The target is a DUF3347 domain-containing protein from Cytophagales, and its partner here is a 75-residue minibinder with three helices.

Target sequence: MKKQIVMMAVLFVALGTANAQHDHGSHGQTKGSKDKAMHGDMQMKDGQMIYDVSVDFKHQLTEVYSASLELTDSFVSDKVNSVSISSTKVKSALGKVDMNLLNSSEAHMDWMMNLKDMNAALDQISSATDLNVQRTAYASFNQALYRSITAFGTTSGTIYYQYCPMALENKGGYWLSDSGVVRNPYLGSKMLSCGSTKETIN

Starting binder: MASREMRPLDELLAMPEEELRRFFAEYERELARNALAKYRAIGDPEVAARFADNVEGFARRLKRFKASVFAEKRQ

Backbone model:
């Protein structure tokens, strides 16, 4: 009883009360919703939603991750032209991810949310000419990519989730790397080795 | 066949606003129902609490996503 009340209150606050309380929307639209759609692969590990997805989807996400390593290297080298080129490659790789390979409504929505966040960040990186503005958007991109990698998995080897507290004027910034050796993309040559690995993803 | 049709982002952006509001409202009702059913099936209180926290986080991301989709349609 108390667990049910707490869960309903959390969902009402997060989704807004108008949908649940007033019922102004479509009546009966959920009649076609069957148990099979609700048997989705939503699972939990360490407080993160995890989906059991095909190796083909994981491979496509791995191509996004691989392209992102070039973007990281472009920021490490402080080169605006290389950032623009590599961000275009990441966006191309994102466009190749086939969400039809996902087999649950929860997985589809989770991916669409991350995809929209990543595209918005990459668009800002491409349209800006100021490296600091680009690095701010790059931080947002990494958070969405990290959520995608942890939720869906990759076919990559070890991924290092790294952090520097001095990044972005001491707000801190995360990034992903295929190496445990820190090469800071927020500070570049100014403080190349600033940071540490906070998590490894196998 | 899945009972809930997958909607790529481009389809959501092209959808009339009234249809899009109904789509999200229906998805949110299904999410709430399924989350409650899964929550009630969890026996371990610590696991149930982590599940509830994750559902809350997912719901907050969904709220931001909805706002961003409507904002992009105005562009």
């Amino acid at each position: 009883m108390k667990k049910q009340i707490v869960m309903m209150a959390v969902l009402f606050v997060a989704l807004g009360t108008a949908n649940a309380q007033h019922d102004h929307g479509s009546h009966g639209q959920t009649k076609g919703s069957k148990d099979k759609a609700m048997h989705g692969d939503m699972q939990m590990k360490d407080g993160q939603m995890i989906y059991d997805v095909s190796v083909d989807f994981k491979h496509q996400l791995t191509e996004v991750y691989s392209a992102s390593l070039e973007l990281t290297d472009s920021f490490v080298s402080d080169k605006v032209n290389s950032v623009s080129i590599s961000s275009t490659k990441v966006k191309s790789a994102l466009g190749k991810v086939d969400m039809n390979l996902l087999n649950s409504s929860e997985a589809h929505m989770d991916w669409m949310m991350n995809l929209k966040d990543m595209n918005a960040a990459l668009d800002q990186i491409s349209s800006a000419t100021d490296l600091n503005v680009q690095r701010t958007a790059y931080a947002s991109f990494n958070q969405a990519l990290y959520r995608s990698i942890t939720a869906f998995g990759t076919t990559s080897g070890t991924i290092y989730y790294q952090y520097c507290p001095m990044a972005l004027e001491n707000k801190g910034g995360y990034w992903l790397s295929d190496s445990g050796v820190v090469r800071n993309p927020y500070l570049g040559s100014k403080m190349l080795s600033c940071g540490s690995t906070k998590e490894t993803i196998n | 066949m899945a009972s809930r049709e997958m909607r790529p982002l481009d389809e959501l952006l092209a959808m009339p606003e009234e249809e899009l509001r109904r789509f999200f409202a229906e998805y949110e009702r299904e999410l709430a129902r399924n989350a409650l059913a899964k929550y009630r099936a969890i026996g371990d209180p610590e696991v149930a609490a982590r599940f509830a926290d994750n559902v809350e986080g997912f719901a907050r991301r969904l709220k931001r996503f909805k706002a961003s989709v409507f904002a992009e349609k105005r562009q």

The site on the target is mostly helical. It includes a hydrophobic stretch from M7 to L15, a loop around G47 and M49, and a helix where M109, M112 and M113 lie among the charged E106, D110 and K116.

All structures and binding outcomes here are computed predictions, with no experiments behind them. Mutations always belong to the binder.

## Trial 1

Q: In binder helix 2, A25 grazes target N19 and Y39 rests on target M7. In helix 3, R61 forms a salt bridge with target D110, hydrogen-bonds to target N114 and lies against target M113 and R147. What is A25L/Y39F/R61D likely to do to binding?

A: Likely diminish it greatly. No reliable binding pose emerges, and the starting design stays. Aspartate would put a negative charge beside target D110, a plausible cause, though the other mutations may contribute.

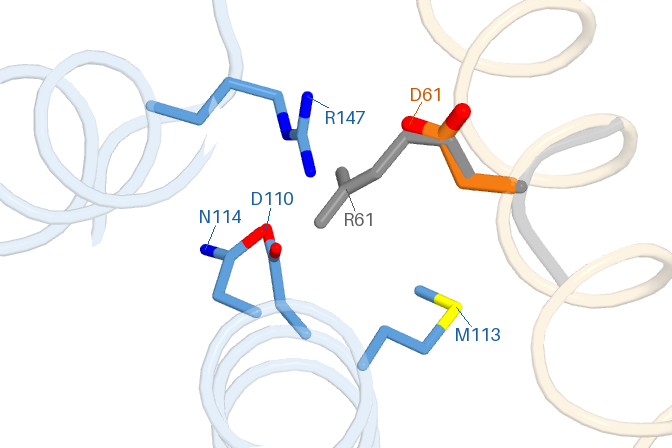
R61D overlaid on the earlier pose, with the old side chain gray, the new one orange, and target D110, M113, N114 and R147 blue. The close-ups each come from a single predicted structure, whose polar contacts are dashed; the text goes by what most predictions agree on, which may be fewer bonds.

## Trial 2

Q: Binder E28 and K38, in helix 2, touch target L15 and M42 respectively. F58, in helix 3, nestles among target M49, M109, D110 and M113. What does E28W/K38M/F58L mean for target engagement?

A: Probably much weaker engagement, and the binder cannot be placed with confidence. Leucine may be too small for the methionine-rich patch that the ring covers, but its effect is not isolated.

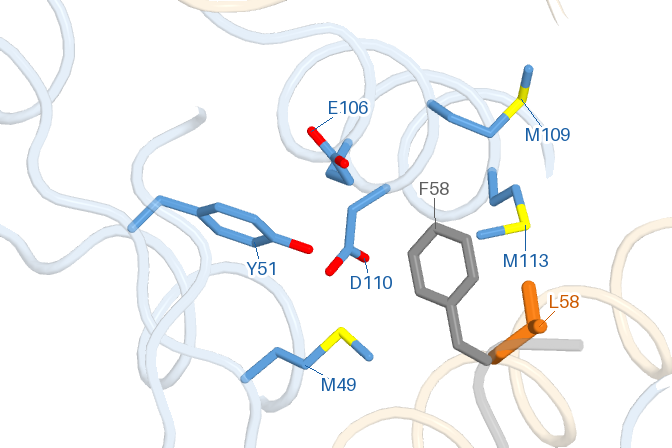
F58L overlaid on the earlier pose, among target M49, M109, D110 and M113.

## Trial 3

Q: Binder L12, in helix 1, leans on target M112, while binder R61 pairs with target D110. How does L12F/R61F change affinity?

A: Probably lowers it sharply, leaving no dependable model of the complex. Phenylalanine cannot supply arginine's salt bridge or side-chain hydrogen bond, and a ring at position 12 may add crowding.

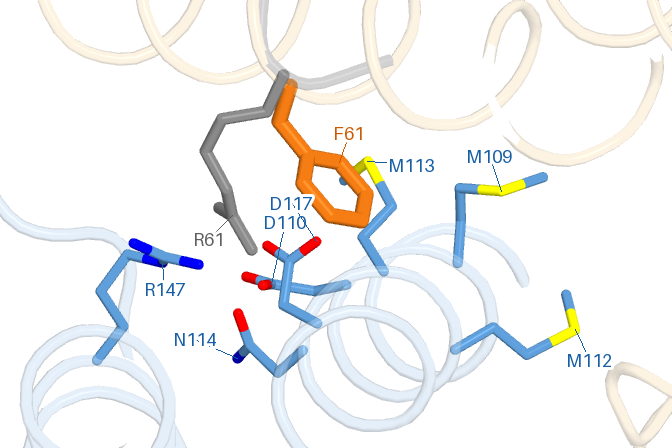
R61F overlaid on the earlier pose, near target D110, M113, N114 and R147.

## Trial 4

Q: Binder R33, in helix 2, only brushes target T30, and S68, in helix 3, meets target K116. Does R33E/S68R make the binder bind better?

A: No, it is predicted to bind far worse, with no settled pose. Arginine at position 68 might repel target K116, although the charge reversal at position 33 could also matter.

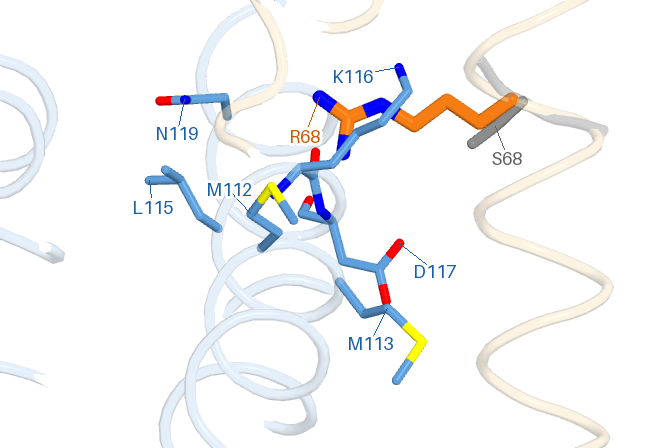
S68R overlaid on the earlier pose, beside target K116, D117 and N119.

## Trial 5

Q: Binder Y39 contacts target M7, and F65, in helix 3, spans target M109, M112, M113 and K116. Which binds more strongly, Y39E/F65L or the best design so far?

A: The best design so far, by a wide predicted margin. In a shifted pose, binder E39 has no stable contact, and L65 keeps only target M113 and K116. Both mutations remove an aromatic ring, so reduced methionine packing is a likely reason.

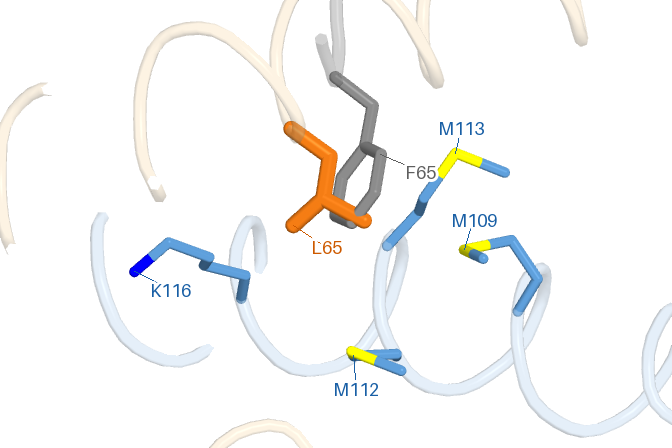
F65L with target M109, M112, M113 and K116.

## Trial 6

Q: Binder A35, in helix 2, skims target M7 and L11. In helix 3, A59 sits against target L15 and R61 pairs with target D110. Is binding impaired by A35K/A59L/R61G?

A: Yes, severely in the prediction, which offers no trustworthy pose. Glycine gives up the salt bridge and may loosen the helix, while the larger replacements for alanine may crowd the target's hydrophobic stretch.

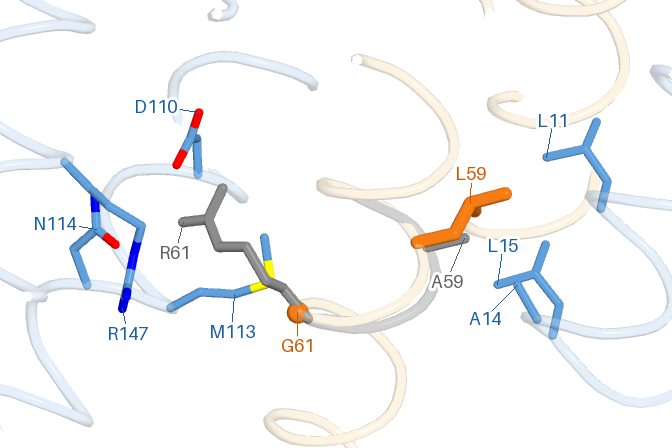
R61G and A59L overlaid on the earlier pose, with target A14, L15, D110 and M113.

## Trial 7

Q: Binder R4, in the opening loop, scarcely reaches target S105. N54, in helix 3, touches target M44 and G47 and hydrogen-bonds to the latter's backbone. What is R4L/N54R likely to do to binding?

A: Likely enhance it, and this becomes the best design so far. Binder L4 has no lasting contact, while R54 lies against target M44 and Q48 without the backbone bond. Elsewhere, binder F23 meets target M109, binder V55 meets target M7, and binder N34 hydrogen-bonds to target E106. The benefit may come from these indirect gains.

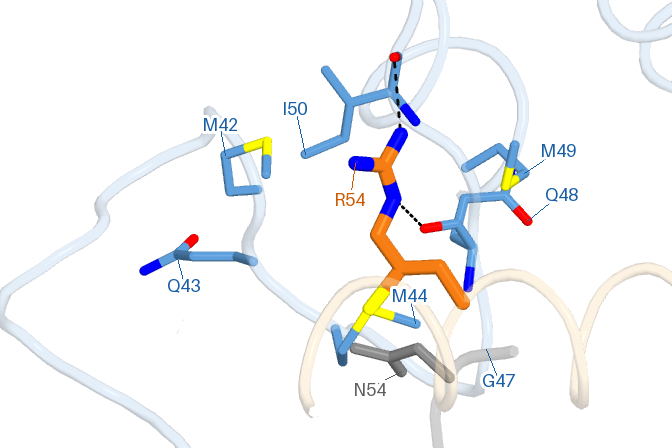
N54R beside target M44, G47, Q48 and M49.

## Trial 8

Q: Along binder helix 3, R54 touches target M44 and Q48, L62 touches target M109 and M113, and E72 forms a salt bridge with target K116. What follows for engagement from R54F/L62F/E72Q?

A: Probably little change, so the mutations are not kept. As the pose shifts, binder F54 covers target M44, G47, Q48 and M49, binder F62 retains only target M109, and binder Q72 hydrogen-bonds to target K116. Broader loop packing may offset the losses.

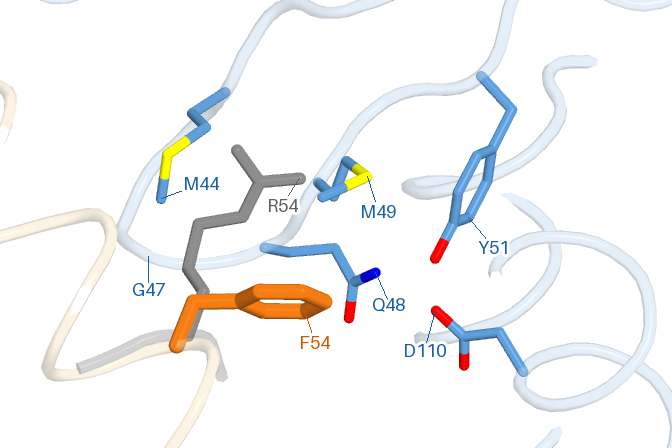
R54F near target M44, G47, Q48 and M49, with the old binder overlaid on the new pose.

## Trial 9

Q: Binder L9, in helix 1, rests on target K116, and binder R61 links target D110 and N114. How does L9P/R61Y change affinity?

A: Probably lowers it greatly, and no convincing complex forms in the model. Proline may disrupt helix 1, and tyrosine lacks the positive charge that complements target D110.

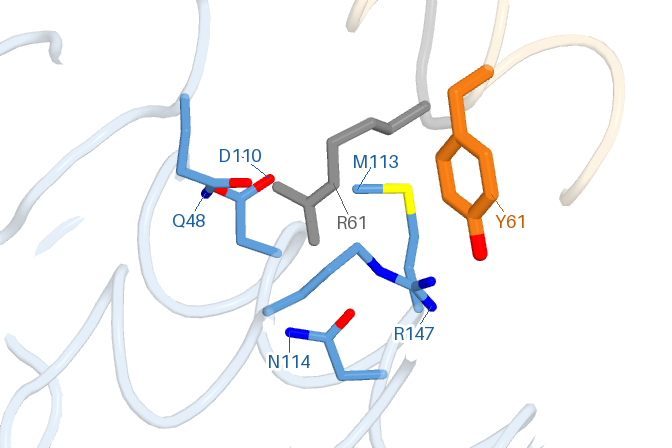
R61Y with target Q48, D110, M113, N114 and R147.

## Trial 10

Q: Binder L9 touches target K116, binder A59 fits against target A14 and L15, and binder L62 meets target M109 and M113. Does L9E/A59Y/L62F improve binding?

A: No, predicted binding is worse, even though binder E9 gains a salt bridge with target K116. Binder Y59 now touches target V10 and A14, and binder F62 loses target M113. The pose moves, and binder L12 and F23 lose their methionine contacts. The added bulk may push the helices out of a snug fit.

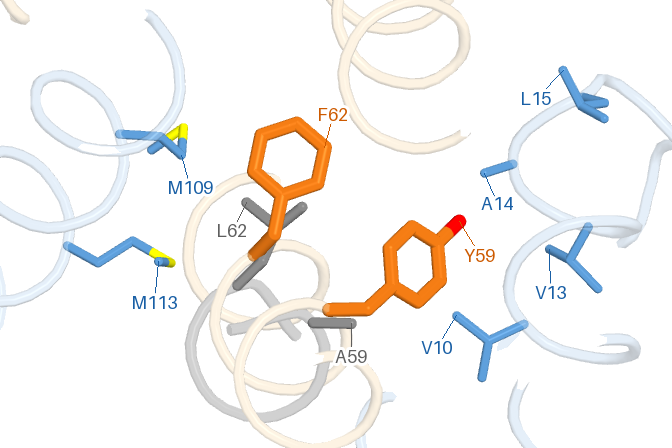
A59Y and L62F with target V10, A14, L15, M109 and M113.

## Trial 11

Q: Binder Y27, in helix 2, lies on target S105 and M109, and binder R54 on target M44 and Q48. Which binds more strongly, Y27F/R54N or the best design so far?

A: The variant is predicted to be stronger, so the best design so far now carries R4L/Y27F. Binder F27 adds target E106 to its contacts, the restored N54 regains its bond to the target G47 backbone, and binder R64 gains a salt bridge with target D117. Shedding the hydroxyl may help the ring settle, but neither mutation is tested alone.

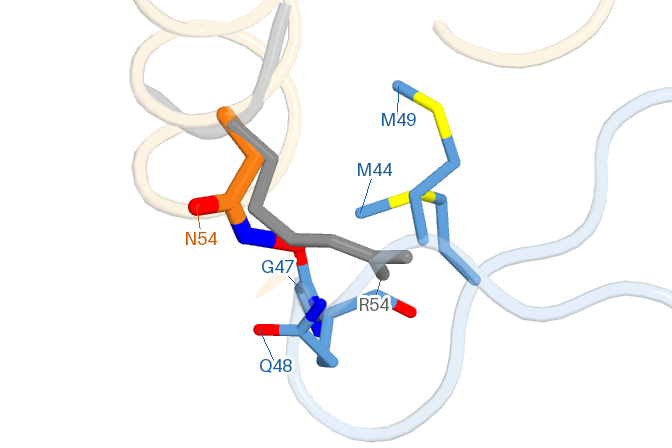
R54N near target M44, G47, Q48 and M49, with the old binder overlaid on the new pose.

## Trial 12

Q: Binder F27 covers target S105, E106 and M109, and its neighbor E28 touches target L15. Is binding impaired by F27V/E28S?

A: Yes, it is expected to suffer badly, and the pose becomes uncertain. Both side chains get shorter and neither replacement particularly favors a helix, so packing and helix stability may both decline.

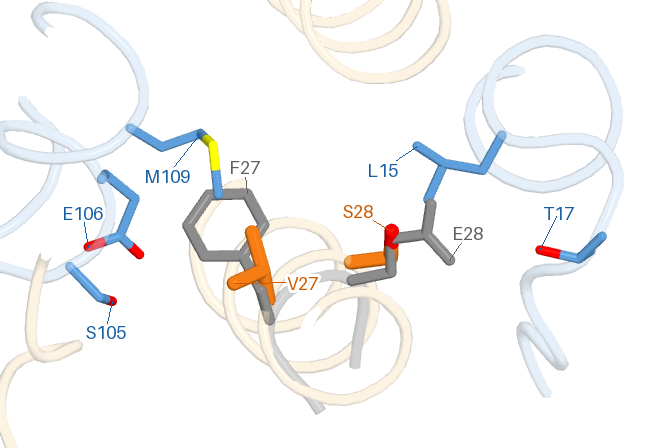
F27V and E28S overlaid on the earlier pose, with target L15, S105, E106 and M109.

## Trial 13

Q: Binder loop residue R7 lightly touches target M99 and M112, and binder A35 grazes target M7, L11 and M42. What is R7P/A35F likely to do to binding?

A: Likely very little, and the pair is not kept. Binder P7 stays peripheral, while F35 reaches target M49 and E106. The pose shifts, and helix 2 loses contacts with target Q4 and L15, which may cancel the gain.

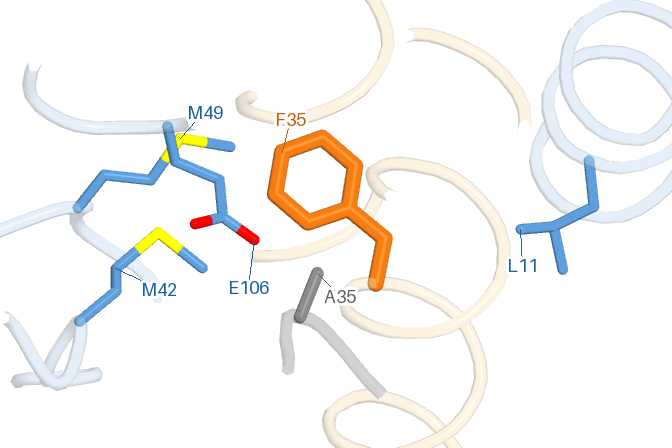
A35F with target L11, M42, M49 and E106.

## Trial 14

Q: Binder R7 brushes target M99 and M112, binder L9 meets target K116, and binder R61 pairs with target D110. What is the consequence of R7M/L9S/R61S for engagement?

A: Probably far weaker engagement, with no credible pose. Serine is short and neutral, so it is unlikely to replace either leucine's packing or arginine's salt bridge.

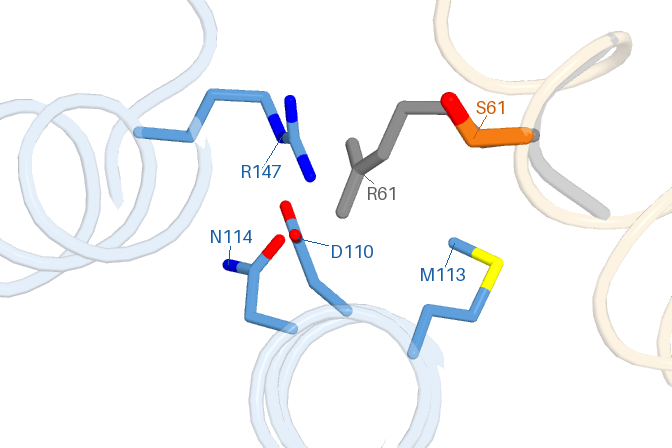
R61S overlaid on the earlier pose, near target D110, M113, N114 and R147.

## Trial 15

Q: Binder K38 just reaches target M42 and Q43. In helix 3, E56 rests on target V10 and K66 has no consistent partner. How does K38Q/E56Y/K66N change affinity?

A: Probably lowers it a great deal. Binder Q38 hydrogen-bonds to the target M42 backbone, binder Y56 still meets target V10, and binder N66 stays unengaged. These contacts do not explain the drop. It may reflect a shifted pose in which binder F23, E30 and L36 lose contacts.

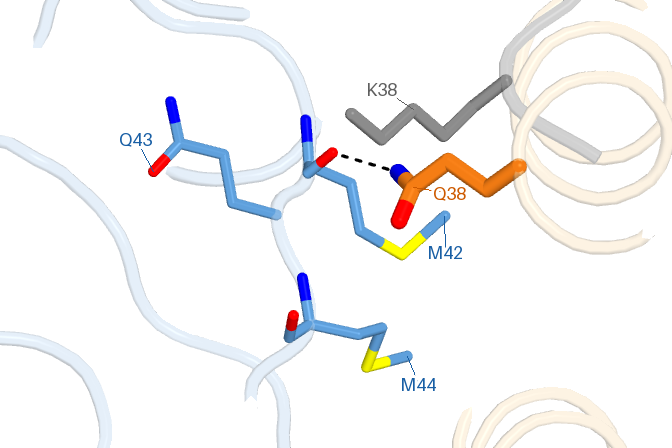
K38Q beside target M42, Q43 and M44.

## Trial 16

Q: Binder F27 touches target S105, E106 and M109, while F51, in helix 3, sits among target M7, M42 and M44. Does F27M/F51Y make the binder bind better?

A: No, modelled binding stays about the same, and the best design so far stands. Binder M27 keeps target M109, and binder Y51 moves to target M49. In the altered pose, binder L31 covers target S105 and E106, perhaps compensating for the lost ring.

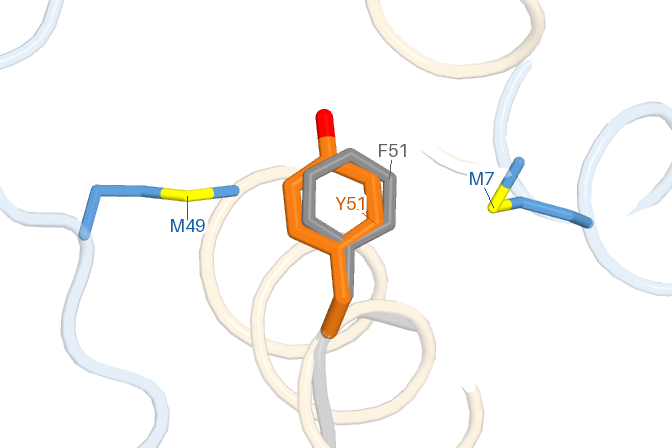
F51Y near target M7 and M49, with the old binder overlaid on the new pose.

## Trial 17

Q: Binder R7 skims target M99 and M112. In helix 3, V47 has no stable contact and F51 touches target M7, M42 and M44. Which binds more strongly, R7P/V47T/F51W or the best design so far?

A: The variant appears stronger in the prediction and is kept. Binder P7 remains marginal, T47 stays unengaged, and W51 lies on target M49. The pose shifts, bringing binder L9 onto target M112 and L115, and binder L13 onto target K116. This extra helix 1 packing may explain the gain. No single mutation earns the credit, since R7P and a ring on target M49 each also occur in variants with unchanged outcomes.

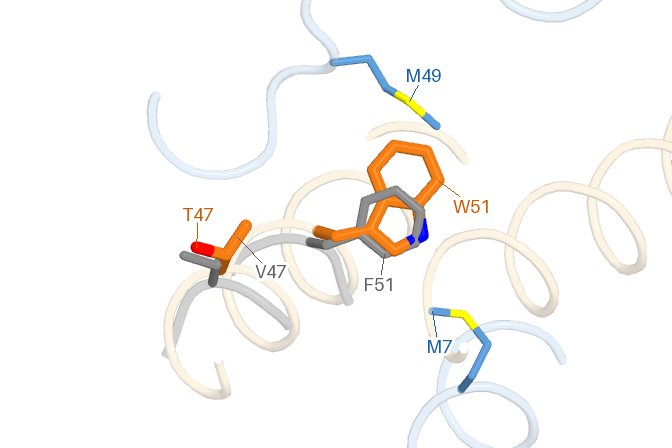
F51W and V47T with target M7 and M49, and the old binder overlaid on the new pose.

## The overall best design

The best design carries R4L/R7P/Y27F/V47T/F51W. It is predicted to bind far better than the start, with a confidently modelled interface.

Final binder: MASLEMPPLDELLAMPEEELRRFFAEFERELARNALAKYRAIGDPETAARWADNVEGFARRLKRFKASVFAEKRQ

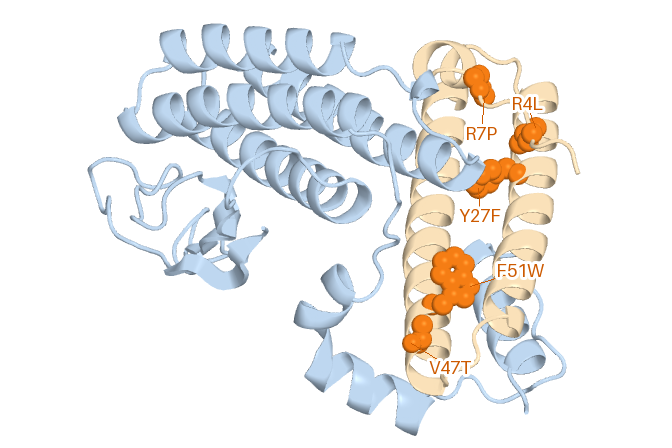
The final complex, with the target pale blue, the binder pale orange, and side chains that differ from the start as orange spheres.

## What this target wants

The predictions favor broad hydrophobic coverage of the target's methionines. Binder F58, L62 and F65 cover target M109 and M113, binder L9 and L12 cover target M112, and binder Y39 meets target M7. Binder position 27 suits phenylalanine and appears to tolerate methionine. Position 51 accepts several aromatics, with tryptophan against target M49 in the best design.

Around this core, the favored designs keep complementary polar groups: binder R61 with target D110 and N114, binder N54 with the target's loop backbone, and binder E72 with target K116. Every variant replacing R61 fares far worse, whereas positions 54 and 72 seem more forgiving.

Because mutations always come in groups, warnings about individual positions remain inferences. The predictions argue against replacing binder R61, L9 or Y39, shrinking F58 or F65 to leucine or F27 to valine, enlarging A59, and placing a positive charge at position 68 beside target K116.